Side-chain swaps in a minibinder against a Shewanella DUF952 protein

The starting design is a 79-residue minibinder modelled against a DUF952 domain-containing protein from Shewanella.

Target sequence: MNHLYRVVPKEDWVEAERCGRVPRCQADKRRGRVHLNELKDVELVANRWFSVEEEPVVLEIDVSGMAKYLRWEERTEEPLGIWPNLYVEGVPVENVVRVFALDAGSDDEGAVSFRIGKTLSEASVF

Starting binder: QIVLDPDEIRDYMNEQHPLNRIRRVEVTPRYLRDENGREYFEIRLFKEDGREPTFRAYYQGGDDYLEDVDNSYEDARSQ

The two are predicted to dock like this:
């Protein structure tokens, strides 16, 4: 199954629904690609970089028709490893097959902790 | 020999990211070198929500280092 993920502020998903493409952040524009995540890394990304006020959501993206634009590249910054980059101007909304909530709770130490929550939107089964 | 001002960084980043507020910034007093010899500053953000992420800010050689710091932050955040 060729699903990859991206954490975005709610306002970027609202823009995507209006315009047909998920906007690239400034870093992605400068590098000419969209950085994506595997599912296992989503909560780490959300917890490290996003605030409750940004109301982040998780986009589940079907990249099966975009394999020629997909490159797995080594990061030189934390978190290290080999990460997927999609060389497109922006993820088309039709490739976003599900959107998940990120629920803000507290960890054992009282700090904000995001966890993947319920599905907010999904592609029609029909 | 550029020296970064943590208070300028905090104020600039709060202007650029008003929904992701920073109470205080710590920055290394001079650049460090990564494993490839590139120069960077290590920056720790003390968020108002209690989280304390760190990232590497790579200086690109200009008079206005604040834009380079924010670009490095956006790079780290975008993965």

The binder's second helix lies against target W49 through Y73, A76 and R77, while its D75 forms salt bridges with target R30 and R31. Binder loop residues N20 and R51 hydrogen-bond to the target's backbone, and the tail reaches target H35.

All structures and outcomes here come from computation, not from an assay. Each step is compared with the parent, the best design so far. Residues belong to the binder unless marked as the target's.

1. Put simply, Y73T is predicted to make this binder stick less tightly. In the parent, Y73 rests against target W49; with threonine, no reliable complex emerges. The short side chain probably cannot replace an aromatic ring against tryptophan.

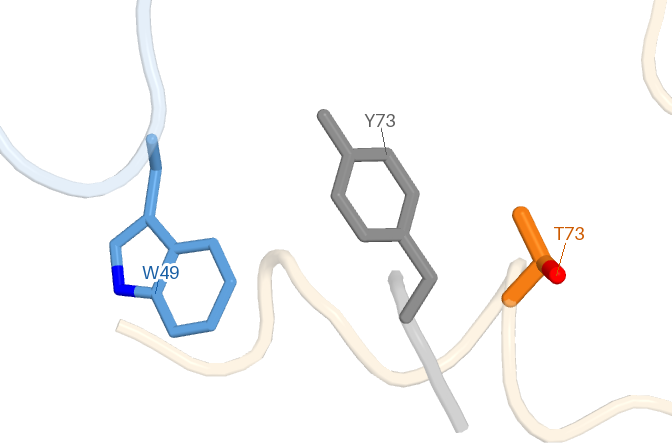
Y73T beside target W49, with the old side chain in gray, the new one in orange and target residues in blue. Throughout, dashed lines are the polar contacts of just the one model drawn; the text goes by what most predictions agree on, which may be fewer bonds.

2. For R51M, the predicted outcome is a loss of affinity. R51 hydrogen-bonds to the backbone of target N47 and F50, which methionine's side chain cannot do. That may be the cause, though the variant's placement is too uncertain to inspect.

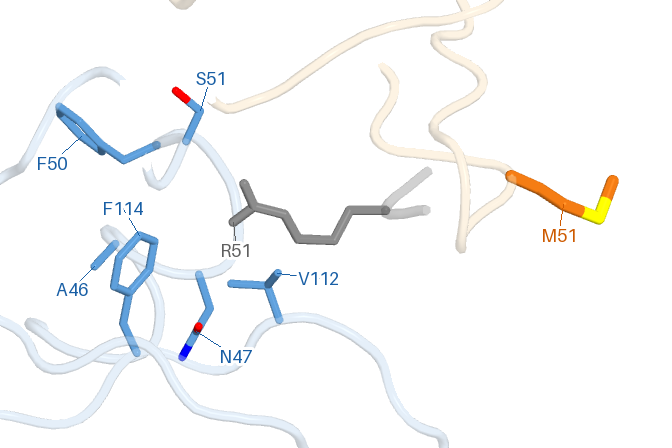
R51M, laid onto the parent's pose, with target N47, F50 and V112.

3. If the binder undergoes R56Q and Y73Q, its complex is expected to form less readily. R56 only grazes target T76, whereas Y73 leans on target W49. Losing the ring is a plausible cause, but the swaps come together and yield no trustworthy pose.

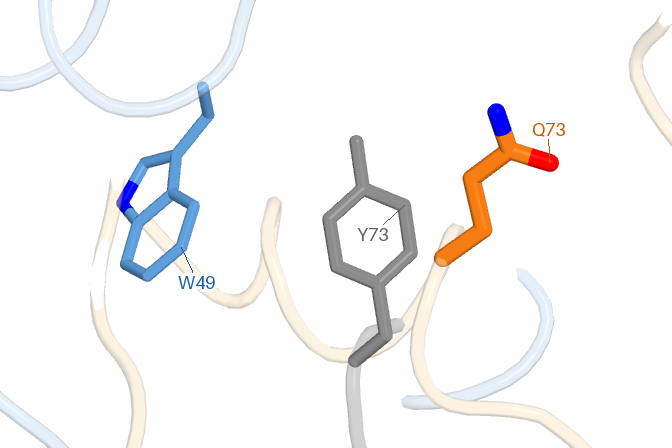
Y73Q beside target W49.

4. K47R is predicted to make the binder stick much more tightly. On the third strand, lysine hardly reaches target W49, but arginine hydrogen-bonds to the backbone of target F50, as R51 gives up its own bond there. Arginine's longer reach and multiple donors probably suit this stretch of backbone. This design becomes the parent.

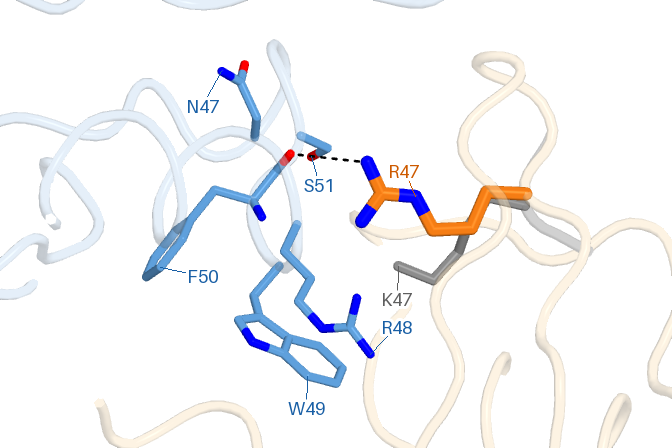
K47R with target residues N47 through S51.

5. For N20Y, the computed outcome is a large loss of affinity. N20 hydrogen-bonds to target E54 and the backbone of target W49. The variant has no dependable pose, but a bulky ring seems unlikely to reproduce both bonds of the small amide.

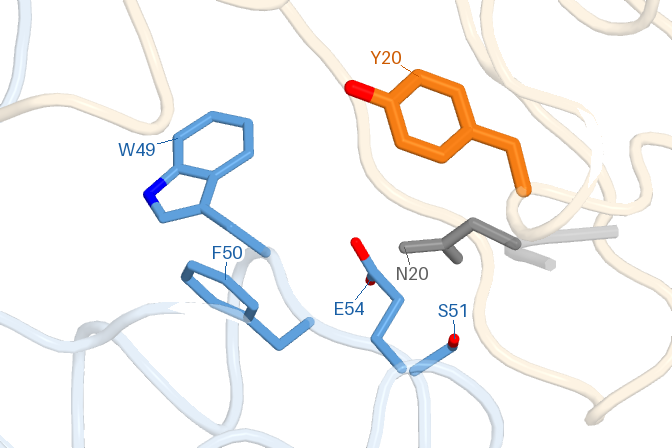
N20Y with target W49, F50, S51 and E54.

6. With T54S and D70N, the complex is expected to form more readily. On the fourth strand, position 54 loses its hydrogen bonds to target R48, and position 70 has no lasting contact before or after. Elsewhere, R47 gains a bond to the backbone of target R48, and E74 a salt bridge with target R30. These shifts may help, but neither swap can be credited alone. Both carry forward.

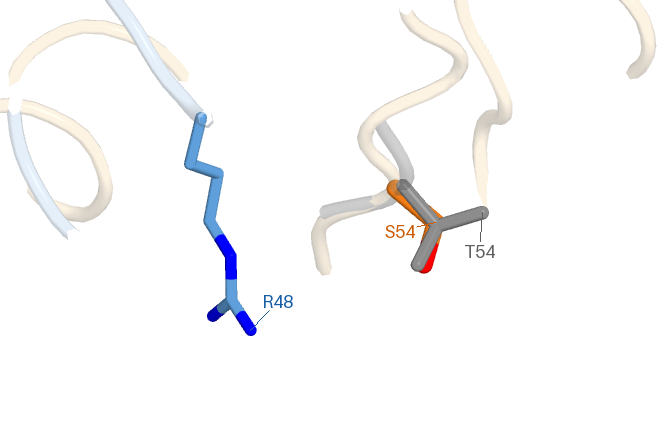
T54S beside target R48.

7. Put simply, Q79M makes the binder stick more tightly in the prediction. The terminal glutamine touches target H35 and R75, hydrogen-bonding to the latter. Methionine nestles among target V45, W49, R75, P79 and W83, and its backbone bonds to target N37. A flexible, nonpolar side chain appears to suit this largely hydrophobic pocket, and the swap joins the parent.

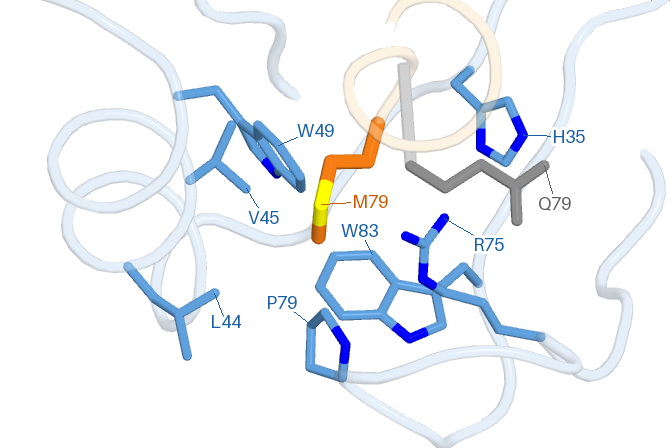
Q79M with target H35, V45, W49, R75, P79 and W83.

8. For N20Y with P53A, the prediction is a loss of affinity. Tyrosine trades N20's two hydrogen bonds for one to the backbone of target R48 and a contact with target W49. A53 also settles against that tryptophan, which proline only brushes, while M79 loses part of its pocket. Step 5 makes N20Y the likelier culprit.

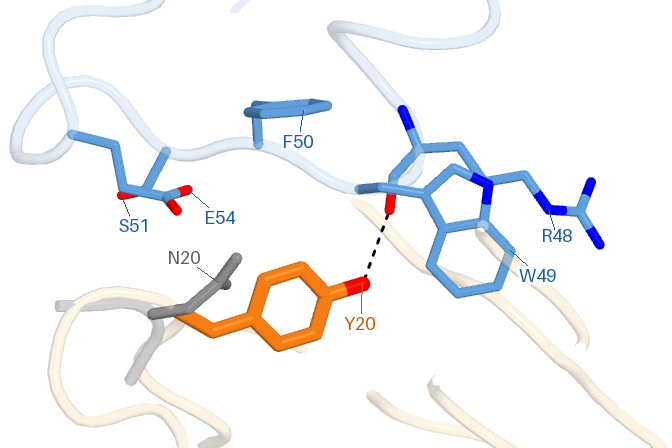
N20Y with target R48, W49 and E54.

9. If the binder takes D75Q and R77L, the complex is predicted to form far less readily. Q75 gains a hydrogen bond to target E77 but gives up the salt bridges with target R30 and R31. L77 still touches target W49, but loses the bond to its backbone and the salt bridge with target E54. Removing complementary charges probably hurts, though each swap's share is unknown.

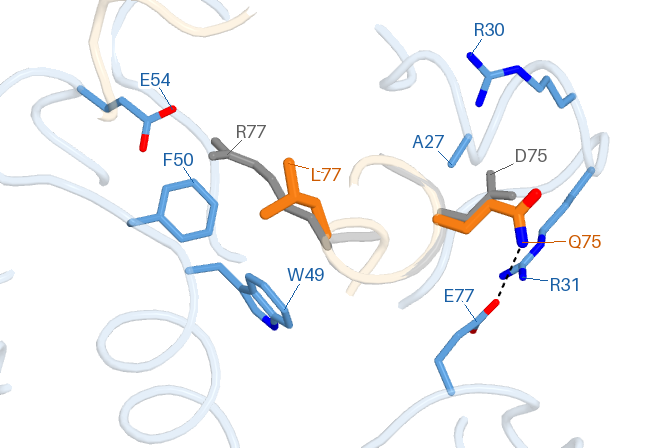
D75Q and R77L with target R30, R31, W49, E54 and E77.

10. R51P is expected to make the binder stick much less tightly. In this parent, R51 hydrogen-bonds to the backbone of target V112. Proline touches target N47 and R48 but donates no hydrogen bond, and R47 and D49 also lose bonds to the target's backbone. As with methionine, a missing donor may matter, and proline may also distort the loop.

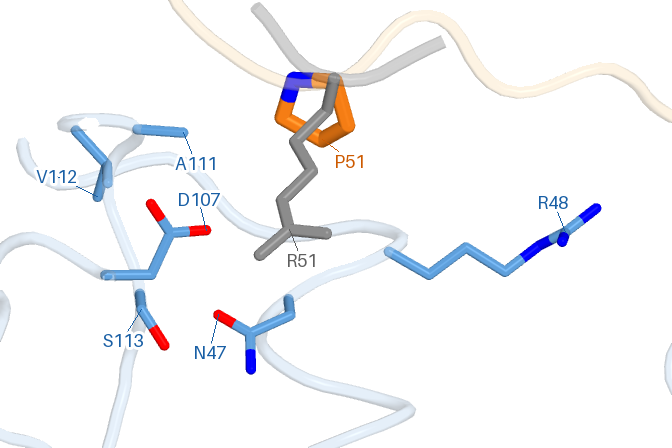
R51P with target N47, R48 and V112.

11. For N20A, the computed result is a large loss of affinity. Alanine merely skims target S51, and the bonds to target W49 and E54 disappear. Since both larger and smaller replacements fare poorly, asparagine's particular hydrogen bonding seems to be what counts.

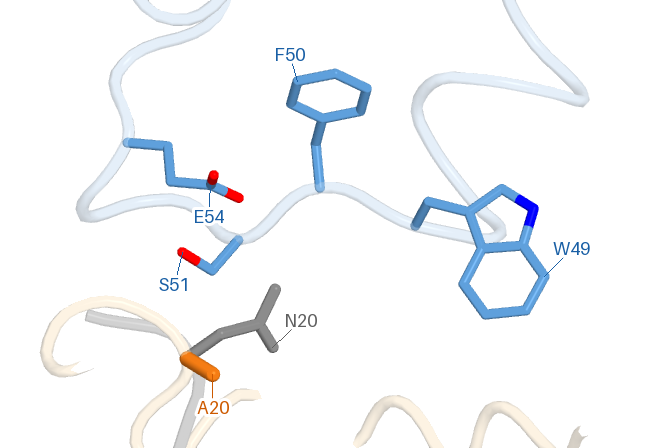
N20A with target W49, S51 and E54.

12. With F55K, the complex is expected to form far less readily. F55, on the fourth strand, has little target contact, but lysine puts a positive charge beside target R48. The parent's backbone bonds from S54 to target R48 and from R56 to target E77 both vanish, suggesting that repulsion shifts the strand.

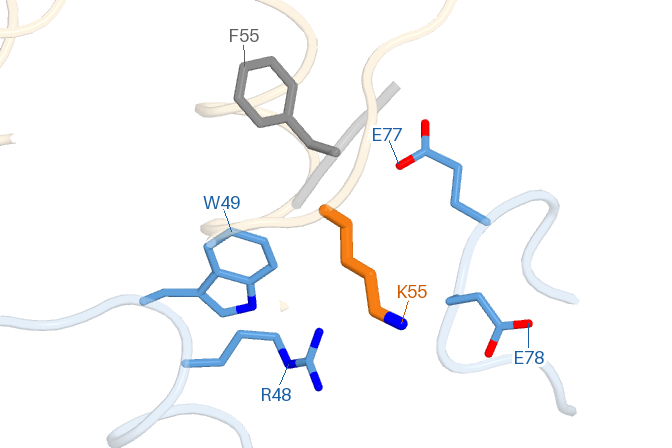
F55K with target R48, W49 and E77.

13. Put simply, Y73Q, now alone, is predicted to make the binder stick less tightly. Glutamine still touches target W49, although M79 no longer does. Together with step 1, this suggests that a broad aromatic face serves better here than a smaller polar group.

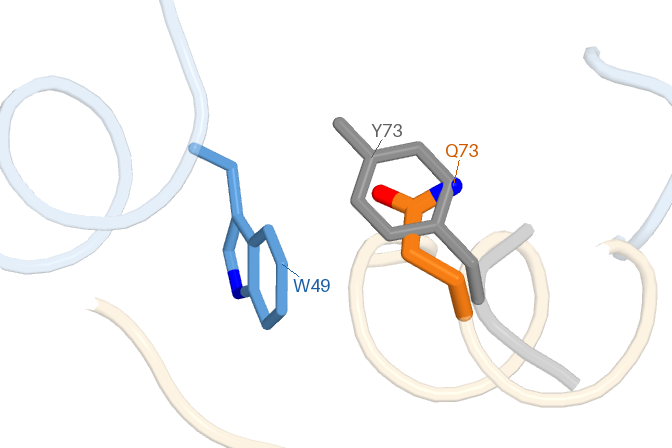
Y73Q next to target W49.

14. For F55R with N71Y, the predicted outcome is a large loss of affinity. In the parent, F55 sits at the interface's edge, and N71 rests on target R30 and bonds to it through its backbone. The variant cannot be placed reliably. A positive charge at 55 echoes step 12, but tyrosine's bulk could also contribute.

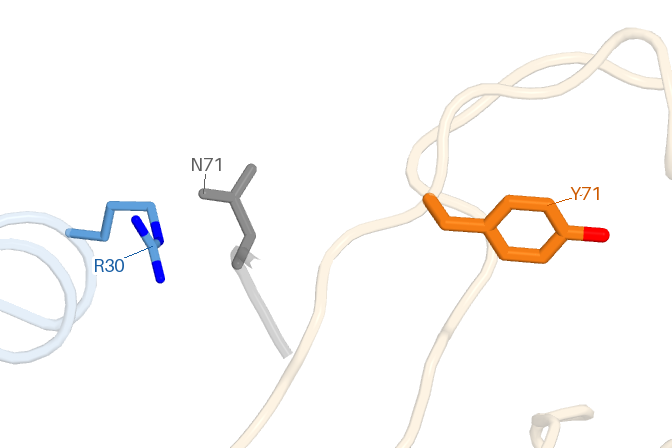
N71Y, laid onto the parent's pose, beside target R30.

15. If the binder undergoes A76L, its complex is expected to form less readily. Leucine keeps alanine's contact with target W49 but loses the backbone bond to target R75. R56 also leaves target E77, and S78 loses its bond to target D28. The larger side chain probably pushes the helix end out of position.

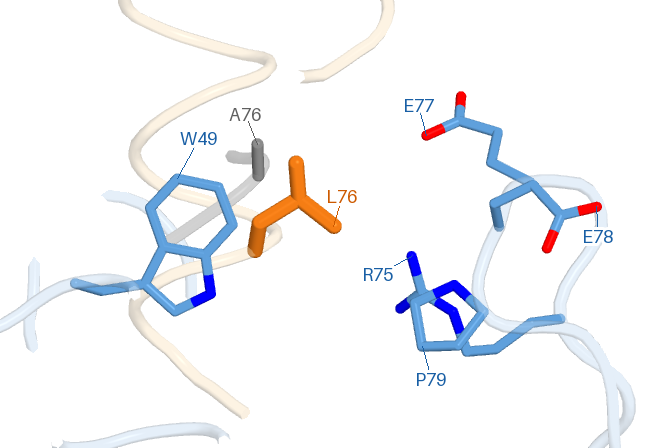
A76L with target W49, R75 and E77.

16. R47E is predicted to make the binder stick far less tightly. Arginine bonds to the backbone of target R48 and F50, whereas glutamate holds no stable contact, and N20 loses both its bonds too. Backbone carbonyls need hydrogen-bond donors, so a carboxylate is probably a poor match.

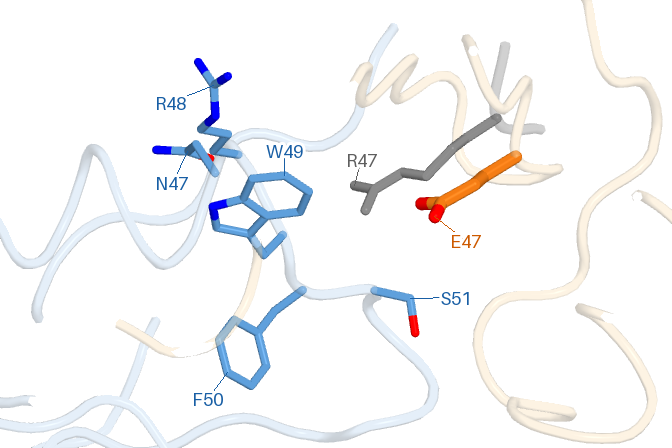
R47E with target R48, W49 and F50.

17. For N71D with Y73R, the computed outcome is a large loss of affinity. D71 trades a backbone bond to target R30 for a salt bridge with it, and hydrogen-bonds to target Q26. R73, however, scarcely meets target W49, and D49 detaches from target V112. Losing the ring fits the earlier swaps at 73, but N71D's own effect is unknown.

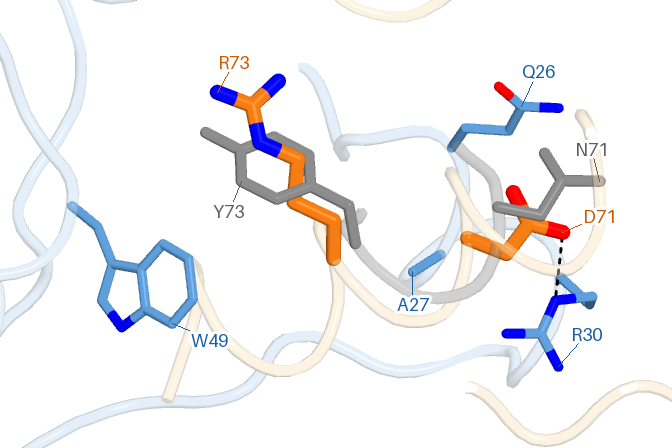
N71D and Y73R with target Q26, R30 and W49.

The best design is the one from step 7. It carries K47R, T54S, D70N and Q79M, has a confidently modelled interface, and is predicted to bind far better than the start.

Final sequence: QIVLDPDEIRDYMNEQHPLNRIRRVEVTPRYLRDENGREYFEIRLFREDGREPSFRAYYQGGDDYLEDVNNSYEDARSM

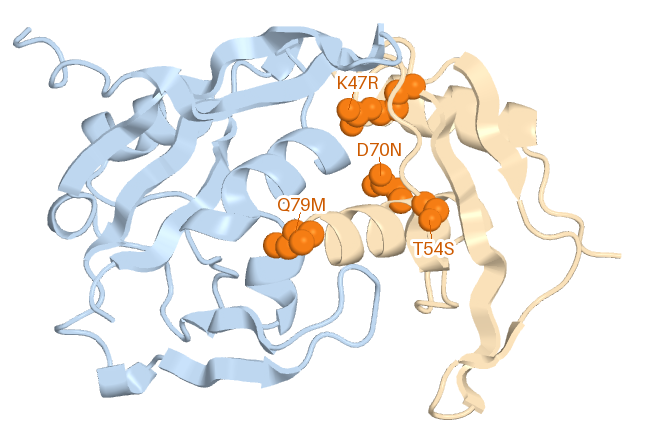
The whole final complex, with the target in pale blue, the binder in pale orange and side chains that differ from the start as orange spheres.

The predictions favor a binder that surrounds target W49 with an aromatic ring at 73, a small residue at 76 and a methionine at 79 that reaches into the neighbouring hydrophobic pocket. They also favor hydrogen-bond donors facing the target's backbone: asparagine at 20 and arginine at 47 and 51. D75 and R77, changed only as a pair, seem worth keeping opposite target R30, R31 and E54. S54 and N70 are likewise supported only together.

The predictions argue against a positive charge at 55 near target R48, a negative charge at 47, proline or methionine at 51, extra bulk at 76, and giving up the amide at 20 or the ring at 73.